# Side-chain substitutions in an antibody Fv modelled against a streptococcal phage protein

The target is a phage protein from Streptococcus.

Target sequence, possibly a single domain: MKNRIIDVFKVVNCLLVITVENPDFEDLRVNQFVKIGDKKYRVRSVPMIHSTPPQSVLNRDTFTIDYTDDEWLDKEAVFTTN

Starting Fv, with VH and VL each numbered sequentially: VH: EVQLQESGPSLVKPSQTLSLTCSVTGDSVARNDWSWIRKFPGNKLEYMGYIDYKGKAHYHPSLKSRISITRDTSKNQHYLQLSSVTTEDTATYYCANLGLDYWGEGTLVTVSA VL: DIVLTQSPATLSVTPGDSVSLSCRASQSVEVLLHWYQQKSHESPRLLIKYAERLMSGIPSRFSGSGSGTDFTLSINSVETEDFGMYFCQQSYSSPVTFGGGTKLEIK

Computed backbone of the complex, before any changes:
Amino acid sequence: MKNRIIDVFKVVNCLLVITVENPDFEDLRVNQFVKIGDKKYRVRSVPMIHSTPPQSVLNRDTFTIDYTDDEWLDKEAVFTTN
Amino acid sequence: EVQLQESGPSLVKPSQTLSLTCSVTGDSVARNDWSWIRKFPGNKLEYMGYIDYKGKAHYHPSLKSRISITRDTSKNQHYLQLSSVTTEDTATYYCANLGLDYWGEGTLVTVSA
Amino acid sequence: DIVLTQSPATLSVTPGDSVSLSCRASQSVEVLLHWYQQKSHESPRLLIKYAERLMSGIPSRFSGSGSGTDFTLSINSVETEDFGMYFCQQSYSSPVTFGGGTKLEIK
């Protein structure tokens, strides 16, 4: 599964910090979008240094979206330009 | 249980190249991104750059003309080279993972005539 | 480059005191601000990621807060093992930068 969400850190009322394994995206810019489950979110940022989930995970990257109470662990993230 | 250890000479003469090795155990160099950081006298930390899992290096702009970060996945090591050193390059050098939550013990490198 | 300004430069306290250490960024880093402890002759140790996420194995007397440009590391009831240097670090934009540090020392 590409872009499998392996870590979600919730900064309540601010944002989610999401880490995926097997990423298929390159340098993201603010104003790109991601679909997770049946919902679509604006990507807020792509940190220069990605999150440090369990070290056994190959190929990973991190991005942020606006805060939500939804549970996205183990879901696929599908990046879009619209 | 990831462990990192820096090795190399502790004394380098001005104008020479500083060369350090980071040996990694508990993880594969080929599977992750690996950083070099240095701490100057006076407690100033500088992020020097990293090598990504694809083998591409990324450098601090101020060092780009003098720095090289490479790896050898068969030895599970990654390397720092800093050319044309001056006394201002005297620092404790650390290797770390990209997330900066696993650090080596650090090695003091003094640049002196 | 994003400049991180830590204050105070030195904080002298008695064990049992509660303290707050400040980190101010020259532009917003959202929550991508991290805190490290470094004791004499040791490597830096990550305490807090993303402004407020306490790392596993770090005592609960440590906490972090803030977003945007103003961040705080708090230590409730300082213990003798807490003395040392504290650094903030941002991962919002290249290049990654660190603050100048706060020295926590015994009064």

All structures and binding outcomes described here come from computation rather than measurement.

## 1. VH Y50N and VL S94T

Under VH Y50N and VL S94T, the predicted interface becomes neither stronger nor weaker. VL T94 gains packing and a hydrogen bond to the backbone of target S51, while VH position 50 trades a marginal contact with target M48 for one with H50. The pose shifts, however, and VL E30 leaves target L15, perhaps cancelling the gain. The starting design remains the template.

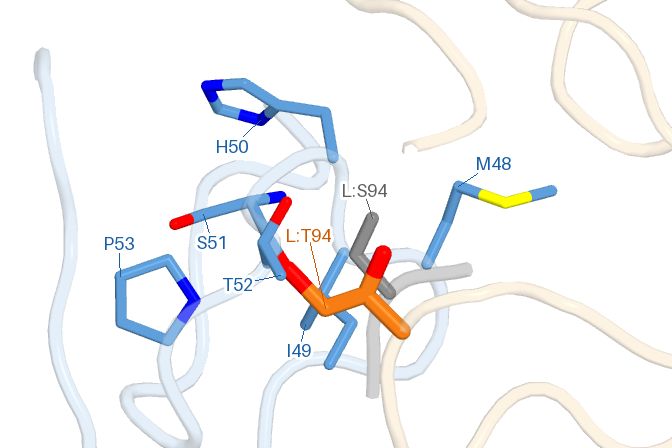
VL S94T beside target residues M48 to P53, with the old side chain gray, the new one orange and the target blue. In every panel, a dashed line is a polar contact in that particular model; the text goes by what most predictions agree on, which may be fewer bonds.

## 2. VL V31I and S93M

One would expect the VL V31I and S93M variant to bind more weakly than the template. VL V31 rests against target V11 and L15, whereas VL S93 has no persistent contact. Either larger side chain might crowd the interface, but the variant cannot be placed reliably enough to tell. Both substitutions are dropped.

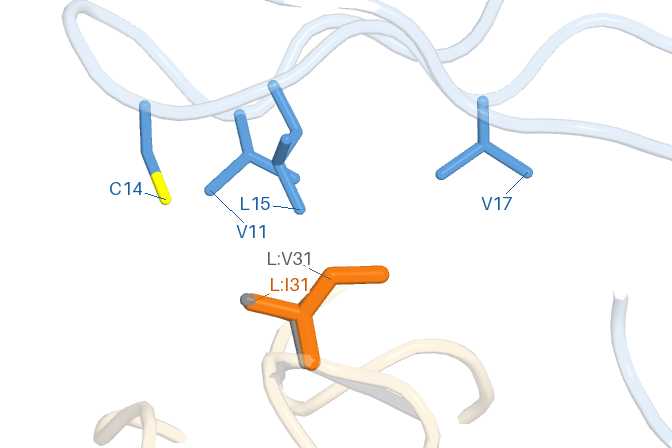
VL V31I with target V11, C14, L15 and V17.

## 3. VH Y53L and D101S, VL Y50L and S94N

With VH Y53L and D101S plus VL Y50L and S94N, predicted binding goes down, and the pose is uncertain. Of the original residues, only VL Y50 makes substantial contact, lying against target F9 and V17. Losing its broad aromatic face is a plausible cause, although not an isolated one. The template stands.

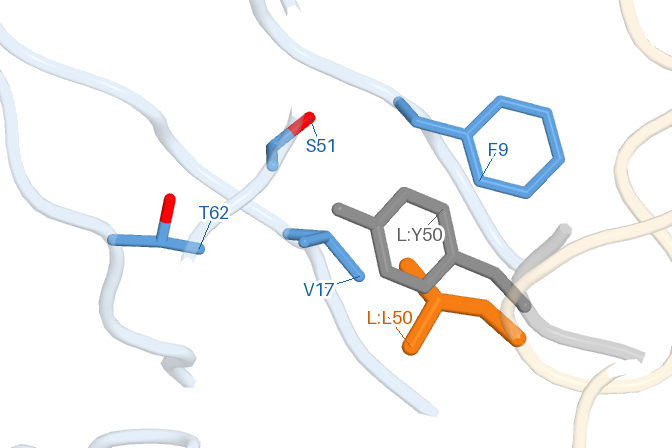
VL Y50L, laid onto the template's pose, with target F9, V17, S51 and T62.

## 4. VH L98G and VL E30D

With VH L98G and VL E30D, the binder is predicted to hold the target more firmly. The shorter VL D30 keeps the salt bridge to target R44 but gives up packing with L15 and a hydrogen bond to S45. VH G98 only grazes target I49, against which the leucine was packed, while VH D33 gains a hydrogen bond to target H50. Removing bulk may let this target loop settle better, though neither substitution can be credited alone. This variant becomes the template.

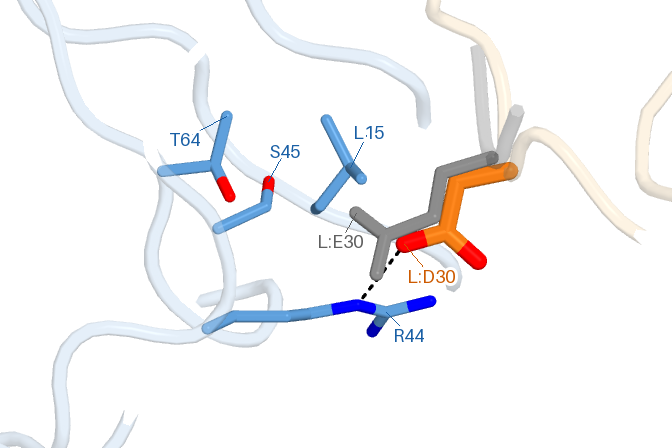
VL E30D with target L15, R44, S45 and T64.

## 5. VH R31K

In this binder, VH R31K does not appreciably alter predicted binding. The arginine only brushes target S56 to N59, and the lysine likewise brushes V57 and L58. Exchanging one loosely engaged cation for another apparently costs little, and R31 is retained.

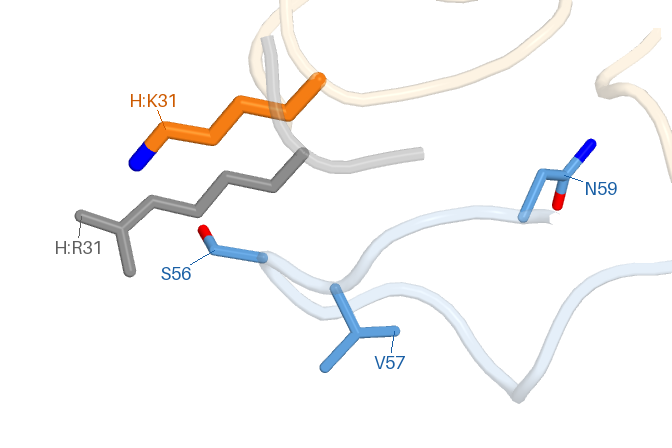
VH R31K near target S56, V57 and N59.

## 6. VH D101Q

For VH D101Q, the prediction is essentially unchanged binding. The longer, neutral glutamine loses the aspartate's hydrogen bond to target T52, and the bond between VH D33 and target H50 also disappears. Neither seems decisive in this template, which keeps D101.

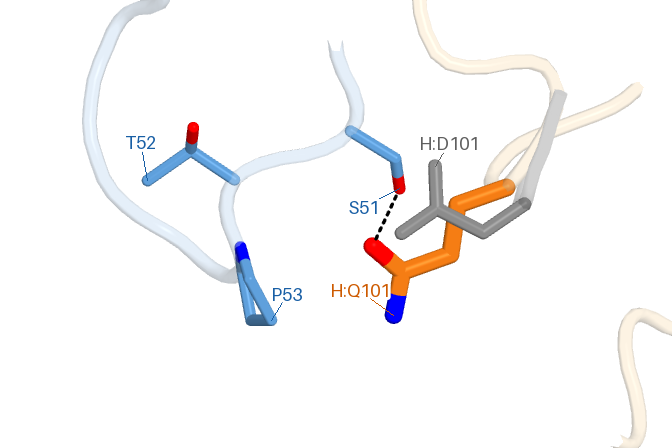
VH D101Q with target S51, T52 and P53.

## 7. VL E52I

Under VL E52I, the modelled interface is about as strong as before. Isoleucine preserves the contact with target F9 and also reaches V11. Although it suits these nonpolar neighbours chemically, the extra contact brings no evident benefit and the substitution is not kept.

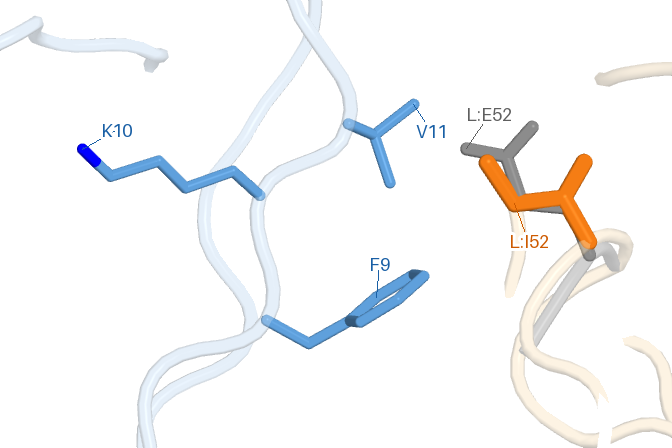
VL E52I with target F9, K10 and V11.

## 8. VH Y50N and D101E, VL D30P and Y50L

One would expect the variant combining VH Y50N and D101E with VL D30P and Y50L to bind far more weakly. No dependable pose emerges. Proline cannot replace the salt bridge from VL D30 to target R44, and VL Y50L again removes the ring beside target F9 and V17. These are likely liabilities, but the VH substitutions may contribute too. None is carried forward.

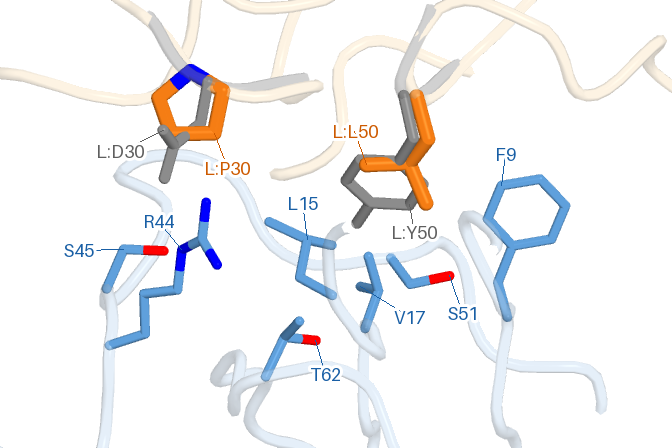
VL Y50L and D30P, laid onto the template's pose, with target F9, L15, V17, R44, S45, S51 and T62.

## 9. VL S94V

With VL S94V, predicted binding stays put. Serine already lies against target M48 in this template, and valine does the same. Greater hydrophobicity seems to add little here, so S94 remains.

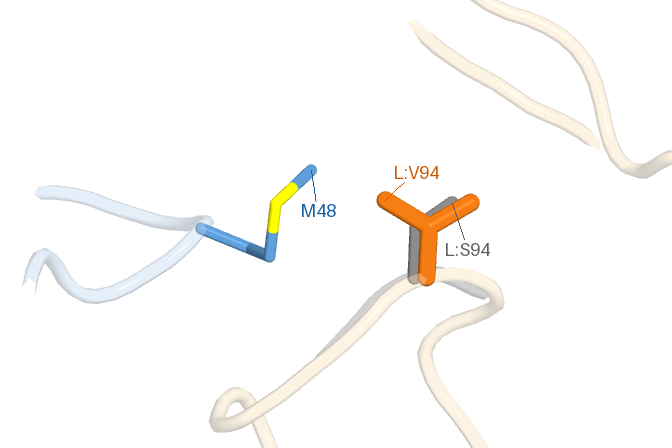
VL S94V beside target M48.

## 10. VL E52Q

With VL E52Q, the modelled binder holds the target about as firmly. Glutamine maintains the packing with target F9, although VH D33 loses its bond to target H50. As with isoleucine, the result suggests that this position does not need a negative charge. The template is unchanged.

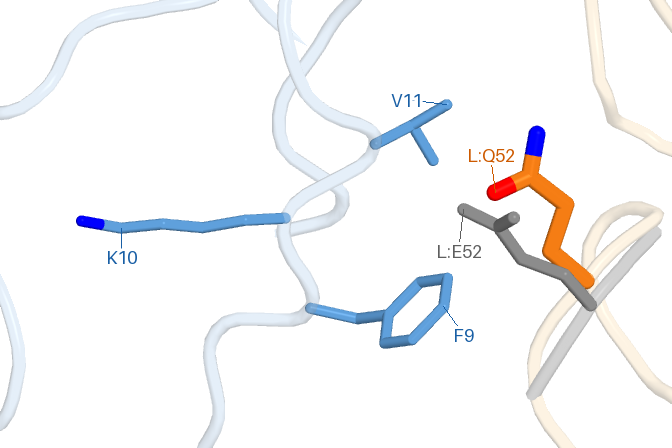
VL E52Q with target F9, K10 and V11.

## 11. VH N32D

In this binder, VH N32D leaves predicted binding much as it is. Aspartate forms a salt bridge to target R60, where asparagine has no lasting contact. The cost of stripping water from two charges may offset their attraction. N32 is retained.

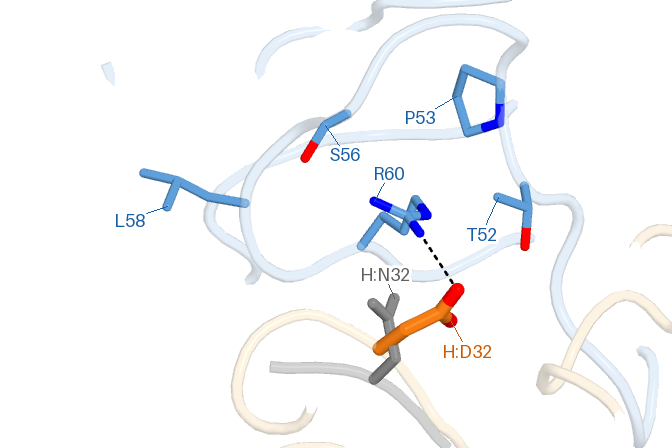
VH N32D with target T52, P53, S56, L58 and R60.

## 12. VH N32F, Y53W and Y102D, VL L32Y

For VH N32F, Y53W and Y102D with VL L32Y, the prediction is greatly reduced binding, without a trustworthy pose. In the template, VH Y53 contacts target N59 and VL L32 contacts target P47, while VH N32 and Y102 engage nothing consistently. Three bulkier aromatics could obstruct the fit, but their effect cannot be separated from that of the new aspartate. All are discarded.

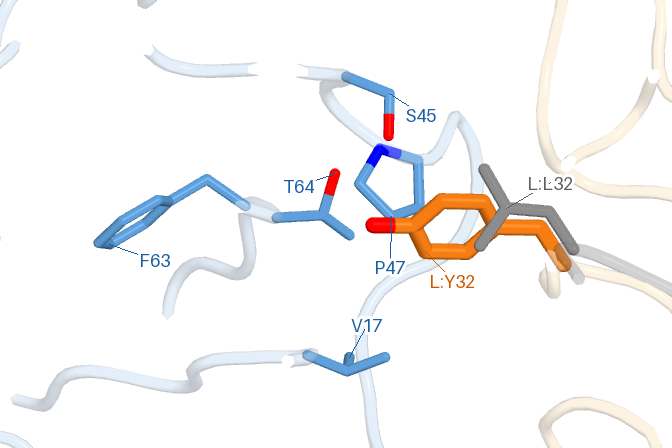
VL L32Y, laid onto the template's pose, with target V17, S45, P47, F63 and T64.

## 13. VH Y102E

Under VH Y102E, the predicted interface becomes stronger. Neither tyrosine nor glutamate makes a persistent contact with the target, so the contacts do not explain the gain. The variant becomes the template.

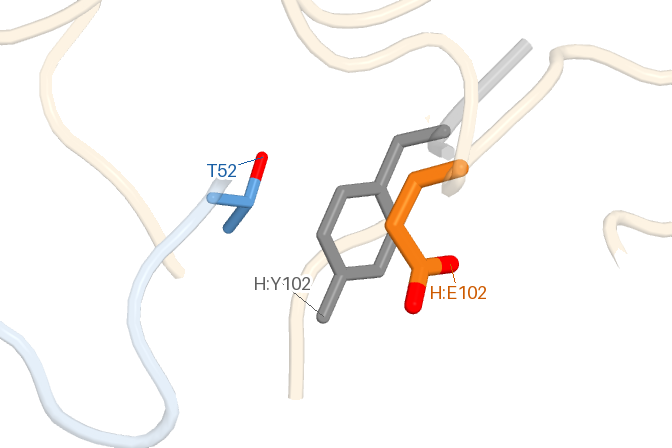
VH Y102E near target T52.

## 14. VH Y50N and E102Y, VL S91V and Y92F

One would expect the variant carrying VH Y50N and E102Y with VL S91V and Y92F to bind more tightly than the template. VL V91 preserves the backbone hydrogen bond with target M48 and adds packing against I49, a natural partner for a small hydrophobic side chain. VL F92 touches the target only lightly, and VL Y50 gains a hydrogen bond to target S51. VH N50 loses the tyrosine's bond to the target M48 backbone, while the restored VH Y102 remains unengaged. Valine offers the most direct explanation, though it is not tested alone. All four substitutions enter the template.

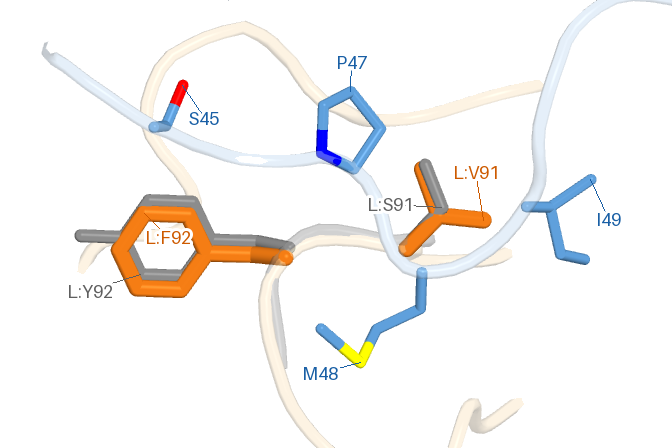
VL S91V and Y92F with target S45, P47, M48 and I49.

## 15. VH N97S

With VH N97S, predicted binding goes up. The smaller serine gives up a hydrogen bond to target T52, but VH N32 now bonds to that residue, and VH R31 bonds to the backbone of target P53 and P54. Lost in exchange are the packing of VH R31 with target L58, that of VH L100 with target I49, and the bond from VL Y50 to target S51. The smaller side chain probably lets the target loop reseat against CDR-H1. S97 is carried forward.

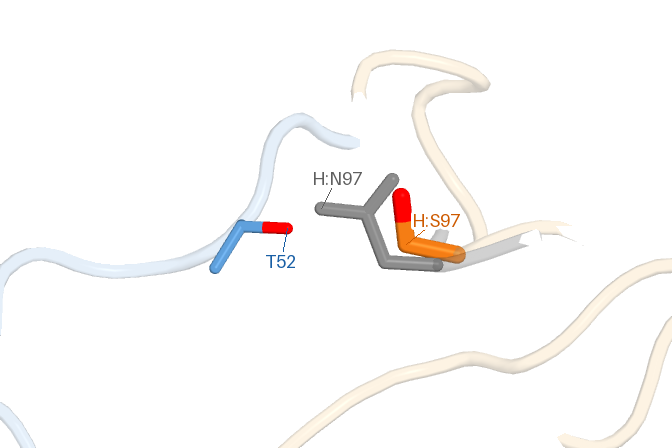
VH N97S beside target T52.

## 16. VH G99N and Y102D

With VH G99N and Y102D, the binder is predicted to hold the target far less firmly. VH G99 makes a backbone hydrogen bond with target H50, whereas asparagine only skims I49 to T52. VH Y102, which now lies against target T52, loses that contact as aspartate. VH R31 also loses its bonds to the backbone of target P53, P54 and V57, and new packing between VL V96 and target I49 does not compensate. The close backbone approach may require glycine, but the two substitutions are confounded. Neither is kept.

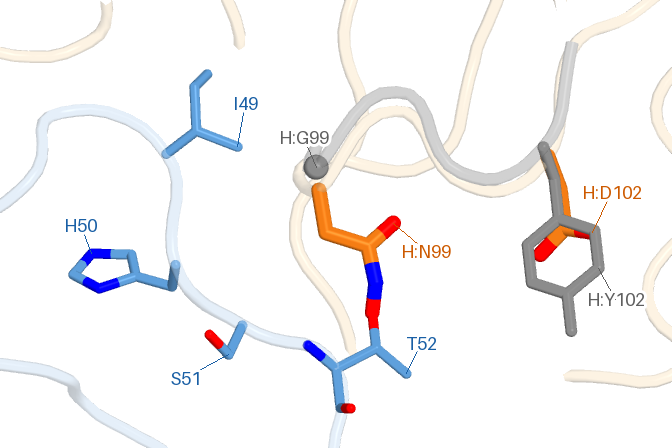
VH G99N and Y102D with target I49, H50, S51 and T52.

## What the predictions favor

The best design is variant 15, which carries VH Y50N, N97S and L98G with VL E30D, S91V and Y92F. It has a confidently modelled interface and is predicted to bind far better than the starting Fv.

Final sequence: VH: EVQLQESGPSLVKPSQTLSLTCSVTGDSVARNDWSWIRKFPGNKLEYMGNIDYKGKAHYHPSLKSRISITRDTSKNQHYLQLSSVTTEDTATYYCASGGLDYWGEGTLVTVSA VL: DIVLTQSPATLSVTPGDSVSLSCRASQSVDVLLHWYQQKSHESPRLLIKYAERLMSGIPSRFSGSGSGTDFTLSINSVETEDFGMYFCQQVFSSPVTFGGGTKLEIK

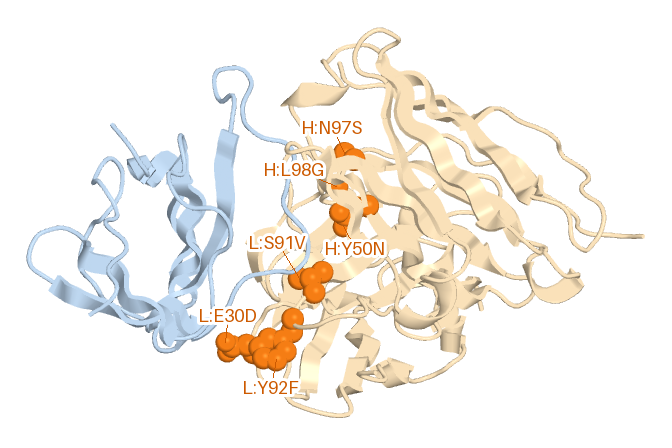
The final complex, with the target pale blue, the binder pale orange and side chains that differ from the start as orange spheres.

On the target's strands, the predictions favor keeping the aromatic VL Y50 against F9 and V17, and the compact VL V31 against V11 and L15. Complementary charges pair VL D30 with target R44, VL R53 with target D7, and VH D33 with target R60. VL positions 52 and 94 tolerate both polar and nonpolar side chains.

Along the target loop from P47 to V57, the favored designs use modest hydrophobic residues, with VL L32 at target P47 and VL V91 at target I49. Small residues at VH 97 to 99 appear to leave room for backbone pairing with target H50. VH R31 bonds to the loop's backbone, while VH N32, D101 and Y102 surround target T52.

The changes to avoid, with the caveat that each occurs only in combination, are added bulk at VH 99 or VL 31 and 32, leucine at VL 50, proline at VL 30 and aspartate at VH 102. An extra contact alone does not ensure better predicted binding, and giving one up can help when the neighbouring residues then fit better.